Biochemist: The target is an EthD domain-containing protein from Actinomycetes: MTILYGTPTDPAAFREYYMQTHVPLARKMTGLTGWNLQWTDGNPDWILVAELYAEDKAAMDAVLASPEGRAASADLDNFVTGGVVFLTGEEEQVALS

The starting antibody Fv, numbered sequentially along each chain, is: VH: QVQLQESGPGLVKPSETLSLTCTVSGFSINSGSSHWVRQAPGKGLEWLGVIFIDGATNYNTPFTSRLTISVDTSKNQFSLKLSSVTAADTAVYYCARSDHMPLLHWGQGTLVTVSS VL: EIVLTQSPDFQSVTPKEKVTITCRASQSVYFFLHWYQQKPDQSPKLLIKHVDELESGIPSRFSGSGSGTDFTLTINSLEAEDAATYYCQQRILNGATFGQGTKLEIK

The predicted pose of the binder on its target:
């Protein structure tokens, strides 16, 4: 699952809340196989791209449906002001030489 | 106890600006979001827009050119201005505050009639 | 734009019956789906948050279910005071949409 966070009016406040409050809350979720963050380089539309991984779609749905997943989703109301987009899909690995 | 109260003129002339204020008590506007919702007589709920504490706004698409929502944290108030009103803007206007996403706290609503 | 379509628009019901109201979203709203009750001349009242979580003070005869695009509000053993209009609402962050409403009347 990819989460695109829209650039807020106060990027510094967003980053502080995300790292100090949201991340500790969301770390209580179990069932993820990976979680990466990409802070963009001053993009006017998007401040953060989060990548969440689970074994399959059913596993991801179970993580999101858990009490901890719902608490993480509900917490978005506290710091997301520039919008958010959720993207799901299958990942294809391209072999590199 | 959180309470919201809408205030403003109940009658507005066509082409003028509808202006309402929501006063919040029992809680400081420091988190979550502040919303305006309206309901035309006999019709369903229509979401108008939201303002966040950082001043960011988002308006329902039909209203983007006419709607302005503002917040005054020192007065614990947020406001709505809807310009160029017509009879179609006659409705009960509600202010509401979110709590972990849903709109938990609602004002009593105020009827605004647009008439000559 | 996310459109919520409720079904039915109207239902005449008998006390003690089980009532089911559906809400279908035009695209996934995940668990950002909430239910409100509105009685005549009153403000909307939050019943169920995040699909299936009862708000404090709401009777246990109300329940919610679903995920993604298909959601259900259930009233087990309807009471006369449940005659009202019911709205589903999605709120994916800085926007919101209400369903058109479902009016329940007591027979």
């Amino acid at each position: 699952m990819t989460i695109l966070y829209g650039t807020p009016t106060d990027p510094a406040a967003f980053r502080e809340y995300y790292m100090q409050t949201h991340v500790p809350l969301a770390r209580k979720m179990t069932g993820l196989t990976g979680w990466n963050l990409q802070w963009t380089d001053g993009n006017p539309d998007w401040i953060l791209v989060a990548e969440l991984y689970a074994e399959d779609k059913a596993a991801m749905d179970a993580v999101l449906a858990s009490p901890e997943g719902r608490a993480a989703s509900a917490d978005l109301d506290n710091f997301v002001t520039g919008g958010v987009v959720f993207l799901t899909g299958e990942e294809e690995q391209v072999a590199l030489s | 106890q959180v309470q919201l109260q809408e205030s403003g003129p109940g009658l507005v002339k066509p082409s003028e600006t509808l202006s309402l204020t929501c006063t919040v008590s029992g809680f400081s506007i420091n988190s979550g979001s502040s919303h305006w919702v309206r309901q035309a007589p006999g019709k369903g709920l229509e979401w108008l827009g939201v303002i966040f504490i950082d001043g960011a706004t988002n308006y329902n698409t039909p209203f983007t050119s006419r709607l302005t929502i503002s917040v005054d944290t020192s007065k614990n108030q947020f406001s709505l201005k809807l310009s160029s009103v017509t009879a179609a803007d006659t409705a009960v206007y509600y202010c509401a505050r979110s709590d972990h996403m849903p709109l938990l706290h609602w004002g009593q609503g105020t009827l605004v009639t647009v008439s000559s | 734009e996310i459109v919520l379509t409720q079904s039915p628009d109207f239902q005449s019901v008998t006390p003690k019956e089980k009532v089911t109201i559906t809400c279908r979203a035009s695209q996934s709203v995940y668990f950002f789906l909430h239910w409100y009750q509105q009685k005549p001349d009153q403000s909307p009242k939050l019943l169920i948050k995040h699909v299936d979580e009862l708000e404090s003070g709401i009777p246990s005869r109300f329940s919610g279910s679903g995920s993604g695009t298909d959601f259900t509000l259930t009233i087990n053993s309807l009471e006369a005071e449940d005659a009202a209009t019911y709205y589903c609402q999605q709120r994916i962050l800085n926007g919101a949409t209400f369903g058109q409403g479902t009016k329940l009347e007591i027979k």

Structural biologist: All structures and binding effects here come from computation rather than measurement.

Biochemist: What does heavy G32L + S98T do in the first trial?

Structural biologist: Heavy G32 grazes target D77 and N78, and heavy S98 hydrogen-bonds to D77. The pair is predicted to weaken binding greatly, so the starting design remains the parent. No reliable pose emerges. Added bulk may crowd D77, but either change could be responsible.

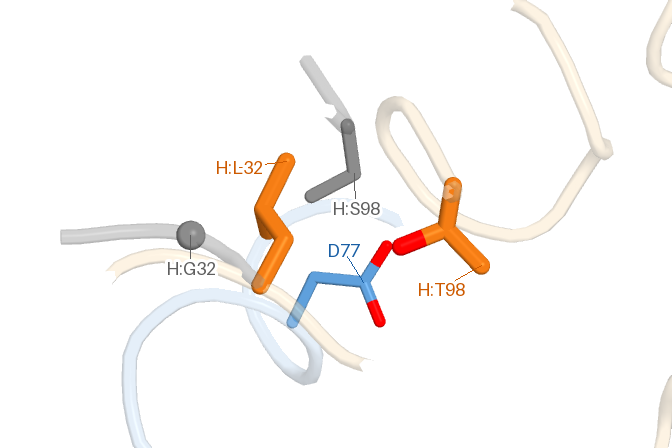
Heavy G32L + S98T near target D77, with old side chains gray, new ones orange and target residues blue. Throughout, dashed lines are the polar contacts of just the one model drawn; the discussion ignores those that don't recur across predictions.

Biochemist: And heavy H100D alone?

Structural biologist: Heavy H100 rests against target A74, and its backbone hydrogen-bonds to target D77. Predicted affinity is far lower, and the change is dropped. The pose is uncertain, but a new carboxylate so near D77 would plausibly be repelled.

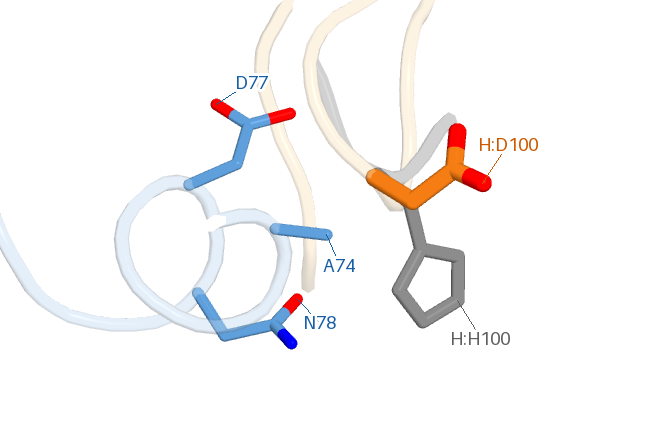
Heavy H100D with target A74, D77 and N78.

Biochemist: How about heavy G32A + light R91K?

Structural biologist: Heavy G32 lies at the edge of target D77 and N78, while light R91 forms a salt bridge with D77. This is computed to be strongly unfavorable, so the parent stays. There is no dependable pose to inspect. Lysine keeps the charge but may miss arginine's reach and geometry, or heavy position 32 may lack room for even a methyl group.

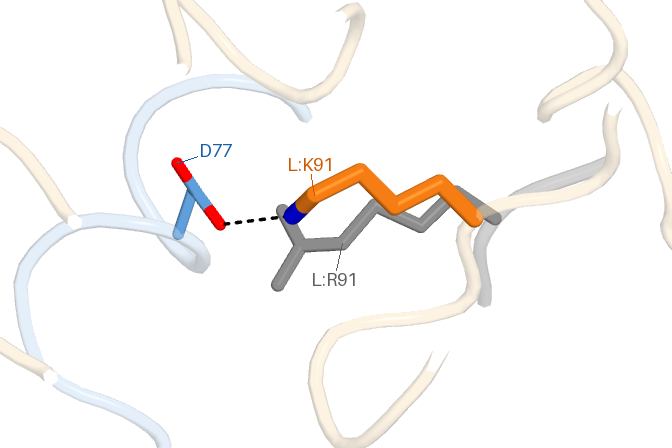
Light R91K with target D77.

Biochemist: What happens with light Y30F?

Structural biologist: The tyrosine packs against target M1 and F86 and hydrogen-bonds to the F86 backbone. Predicted binding is improved, making this the parent. Phenylalanine keeps only the F86 packing, and heavy M101 loses contact with target A74. The hydroxyl seems dispensable, though these contacts don't explain the gain.

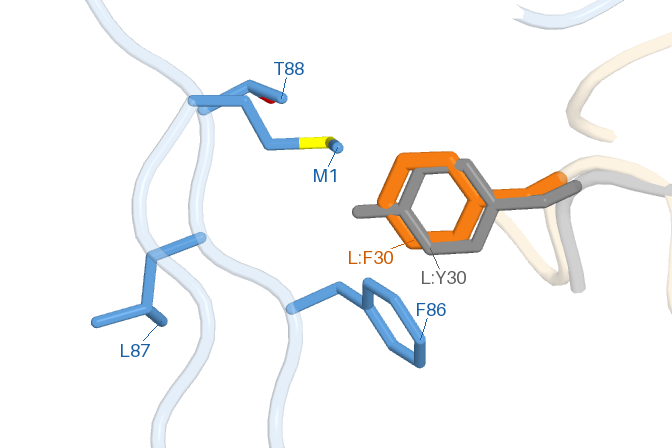
Light Y30F with target M1, F86, L87 and T88.

Biochemist: Next is heavy I53R + light F31L. How does it fare?

Structural biologist: Heavy I53 has no consistent target contact, and light F31 lies against target L64 and A65. The variant is a better predicted binder, and both changes carry forward. Heavy R53 hydrogen-bonds to the target N78 backbone, while light L31 meets target A65 and R70. Light H50 trades packing against target A74 for a backbone hydrogen bond to R70, and light N94 reaches target G83. Either the new polar link or leucine's fit against the helical surface could help.

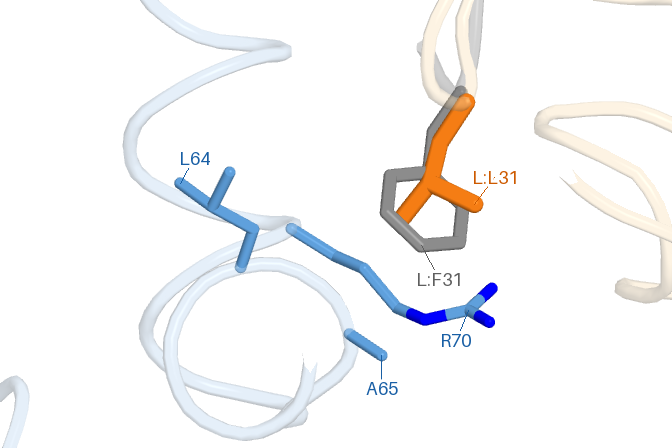
Light F31L with target L64, A65 and R70.

Biochemist: What about heavy A56N + light L93M?

Structural biologist: Heavy A56 touches target T81, and light L93 sits against target L76, V80 and V84. Predicted binding is essentially unchanged, so neither is kept. Heavy N56 retains the packing and adds hydrogen bonds to target T9 and the T81 backbone, while light M93 loses L76. The effects may cancel, or the new bonds may merely repay the cost of displacing water.

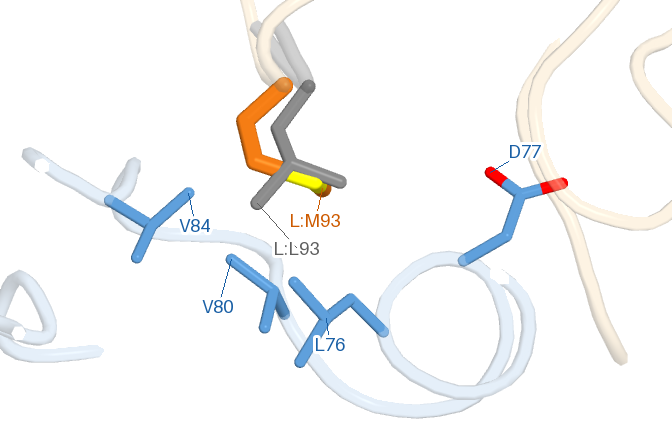
Light L93M with target L76, D77, V80 and V84.

Biochemist: And heavy D54G + light L93F?

Structural biologist: Heavy D54 contacts target T9 and T81, hydrogen-bonding to the latter, and light L93 covers target L76, V80 and V84. Predicted binding is sharply reduced, and the parent stands. The glycine only brushes T9, and the phenylalanine contacts target V85 instead of leucine's patch. The ring may not fit there, although the lost aspartate contacts could also matter.

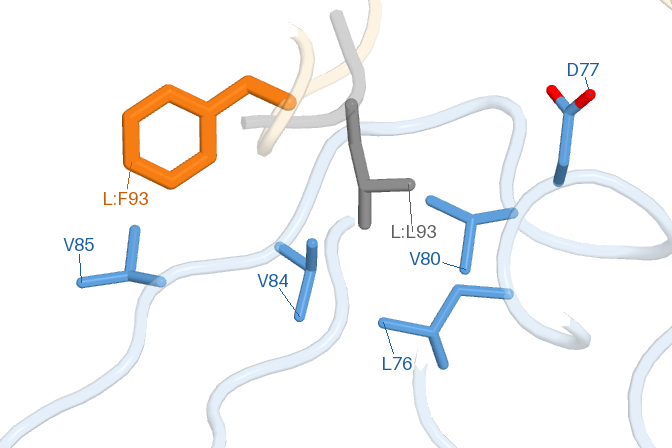
Light L93F with target L76, V80, V84 and V85.

Biochemist: What comes of heavy H100G + light L93S?

Structural biologist: Heavy H100 has its packing against target A74 and backbone bond to D77, and light L93 has that same hydrophobic patch. Together the changes are predicted to strengthen binding, giving a new parent. Glycine preserves the D77 bond, and serine hydrogen-bonds to the target V84 backbone. Heavy M101 and light F32 now reach target L76, while heavy D54 loses its hold on target T9 and T81. Smaller side chains may let the loops settle differently, but neither change can be credited alone.

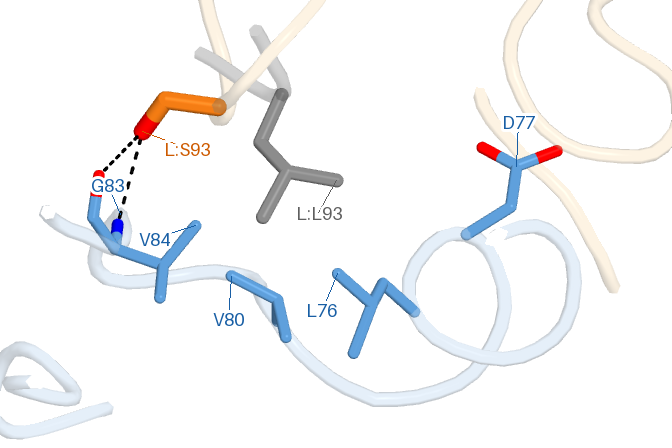
Light L93S with target L76, V80, G83 and V84.

Biochemist: How does heavy D54H + light E53D compare?

Structural biologist: Heavy D54 now only skims target T9 and T81, while light E53 makes a salt bridge with target R70. Predicted affinity is lower, so both are discarded. The histidine finds no stable contact, and light D53 scarcely reaches R70. The shorter acid probably cannot span the gap, though the histidine may contribute too.

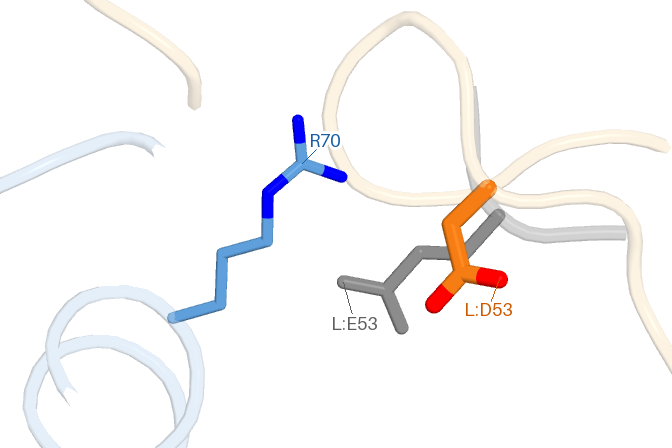
Light E53D with target R70.

Biochemist: What does heavy F52L + G100Y do?

Structural biologist: Heavy F52 leans on target T81, and heavy G100 bonds through its backbone to target D77. This is a much poorer predicted binder, and the parent is retained. Without a trustworthy pose, I can only suggest that leucine covers T81 less well or that tyrosine crowds the loop beside D77.

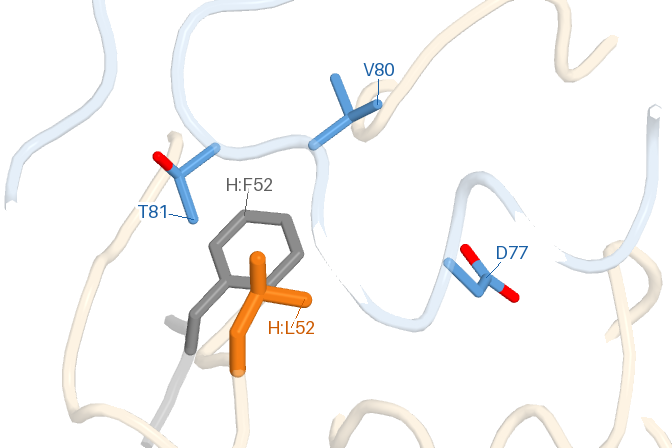
Heavy F52L with target D77, V80 and T81.

Biochemist: And light F30Y, restoring the tyrosine?

Structural biologist: Light F30 now lies across target M1, F86 and T88. Predicted affinity is about the same, and phenylalanine stays. Tyrosine touches the same residues without its earlier hydrogen bond. The shared ring seems to be what counts, and the earlier preference for phenylalanine may depend on the surrounding sequence.

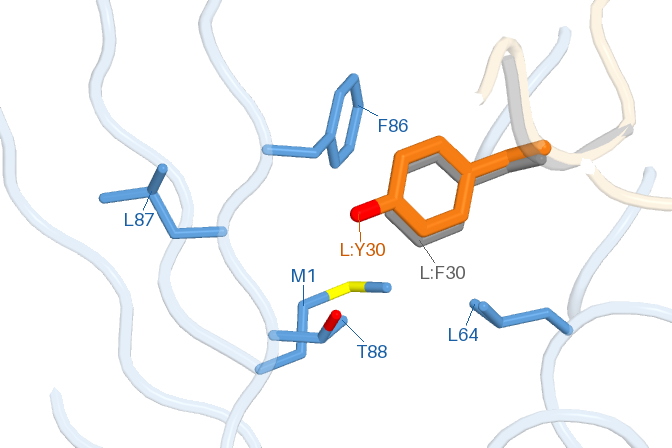
Light F30Y with target M1, F86 and T88.

Biochemist: What about heavy S31L + light F32V?

Structural biologist: Heavy S31 grazes target N78, whereas light F32 packs against target S73, L76 and F86. The pair is computed to be highly unfavorable and is dropped. Leucine still hardly meets N78, and valine has no lasting contact. The hydrogen bonds from light H50 to target R70 and light S93 to target V84 also disappear. Losing the central ring is the likelier cause, though it isn't isolated.

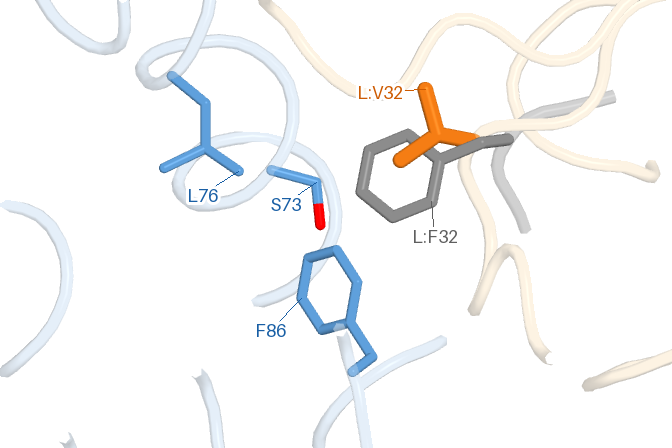
Light F32V with target S73, L76 and F86.

Biochemist: How does heavy F52N + light D52F turn out?

Structural biologist: Heavy F52 rests on target T81, and light D52 pairs with the charge of target R70. Predicted binding is reduced, so the parent holds. Asparagine still touches T81, while light F52 contacts target A65 in place of the salt bridge. Heavy R53 and D54 regain contacts, but light H50 loses R70 and light N94 loses target G83. The missing charge pair may be the cost, as may the missing heavy-chain ring.

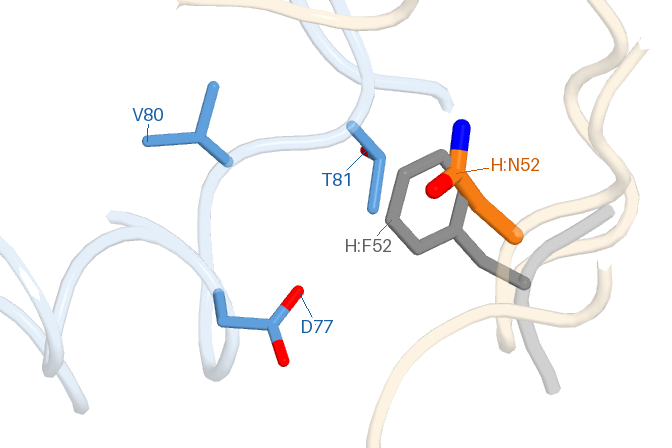
Heavy F52N with target D77, V80 and T81.

Biochemist: And light L31M by itself?

Structural biologist: The leucine sits against target L64 and A65. The change is computed to be roughly neutral and isn't adopted. Methionine touches only A65, which suggests some latitude in the shape of the hydrophobic side chain here.

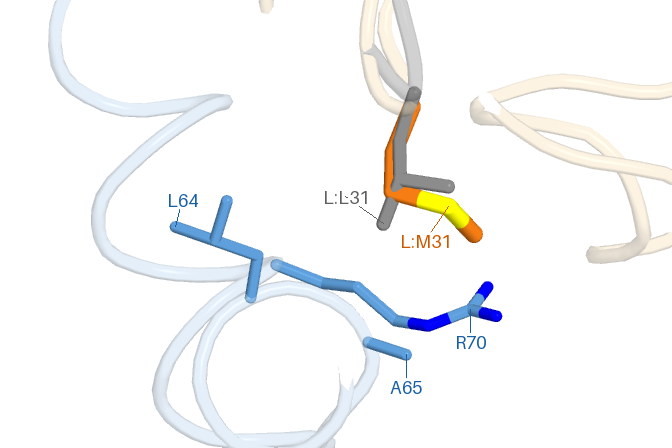
Light L31M with target L64, A65 and R70.

Biochemist: What follows from heavy G100F + light F30V?

Structural biologist: Heavy G100 makes its backbone bond to target D77, and light F30 covers target M1, F86 and T88. The combination is predicted to weaken binding severely, and neither is kept. Heavy F100 preserves the bond and touches target A74, as histidine did, but light V30 merely brushes target D61, L64 and T88. That points toward the lost light-chain ring, without clearing the heavy change.

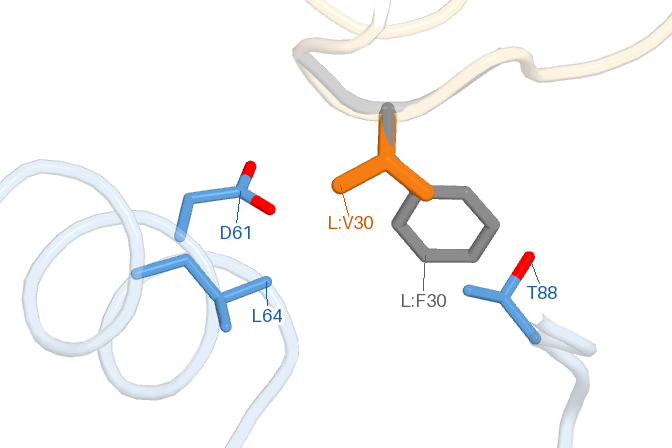
Light F30V with target D61, L64 and T88, the old binder superimposed on the new pose.

Biochemist: What does light E53W do?

Structural biologist: The glutamate forms a salt bridge with target R70. Predicted binding is effectively unchanged, so glutamate remains. Tryptophan packs against R70, and light L31 gains contact with it too. Packing along the arginine can apparently replace the charge pair, so reach may matter more than charge here, which also fits the aspartate trial.

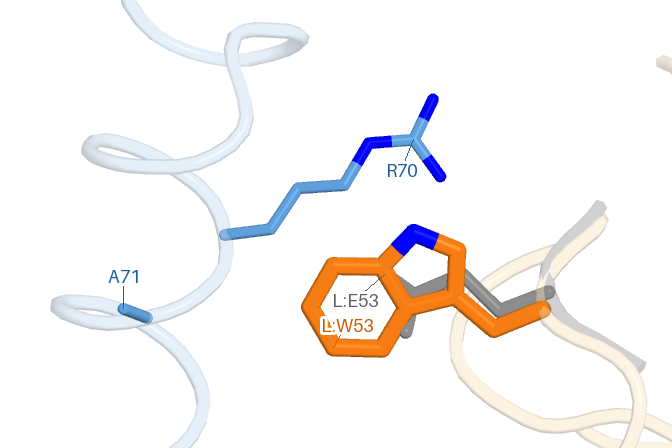
Light E53W with target R70 and A71.

Biochemist: And light L31A?

Structural biologist: Light L31 contacts target L64 and A65. The alanine variant is a poorer predicted binder, so leucine stays. Alanine makes no sustained contact, although heavy M101 picks up target A74. A methyl group is probably too short for a surface that phenylalanine, leucine and methionine all reach.

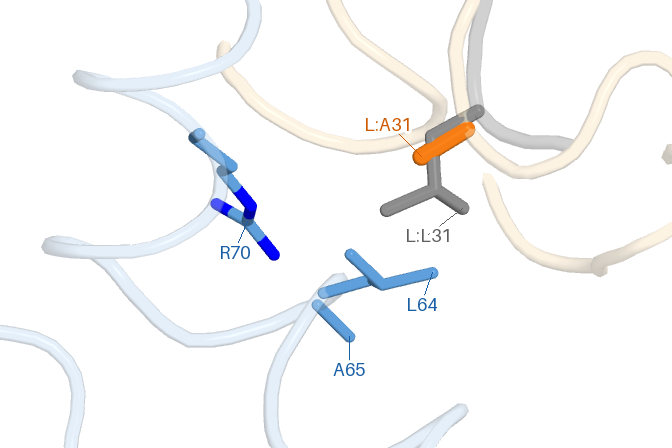
Light L31A with target L64, A65 and R70.

Biochemist: Which design is best overall?

Structural biologist: The one carrying heavy I53R + H100G and light Y30F + F31L + L93S. Its predicted affinity is far higher than the starting design's, and its interface is modelled with confidence. Its sequence is: VH: QVQLQESGPGLVKPSETLSLTCTVSGFSINSGSSHWVRQAPGKGLEWLGVIFRDGATNYNTPFTSRLTISVDTSKNQFSLKLSSVTAADTAVYYCARSDGMPLLHWGQGTLVTVSS VL: EIVLTQSPDFQSVTPKEKVTITCRASQSVFLFLHWYQQKPDQSPKLLIKHVDELESGIPSRFSGSGSGTDFTLTINSLEAEDAATYYCQQRISNGATFGQGTKLEIK

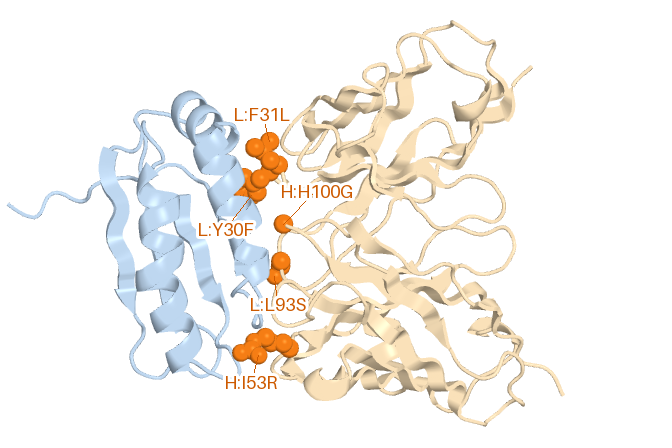
The whole final complex, with the target pale blue, the binder pale orange and side chains that differ from the start as orange spheres.

Biochemist: So what does this target want from a binder?

Structural biologist: The predictions favor a polar cluster around target D77: a salt bridge from light R91, a hydrogen bond from heavy S98, and backbone bonds from heavy G100 and M101. Beside it, they favor aromatic rings at light 30 and 32 against target F86, with light F32 and heavy M101 covering target L76, and heavy F52 on target T81.

Light 31 appears to need a hydrophobic side chain long enough to reach target A65. Target R70 is served by an acid at light 52 and a long side chain, glutamate or tryptophan, at light 53. Glycine at heavy 100 and serine at light 93, which bonds to the target V84 backbone, are favored as a pair. Heavy R53's role is uncertain, since it has no steady contact in the final model.

The predictions argue most directly against aspartate at heavy 100 and alanine at light 31. From paired changes only, they also discourage enlarging heavy G32, placing tyrosine or phenylalanine at heavy 100 or phenylalanine at light 93, shortening light E53, and replacing light R91, light D52 or the rings at light 30, light 32 and heavy 52.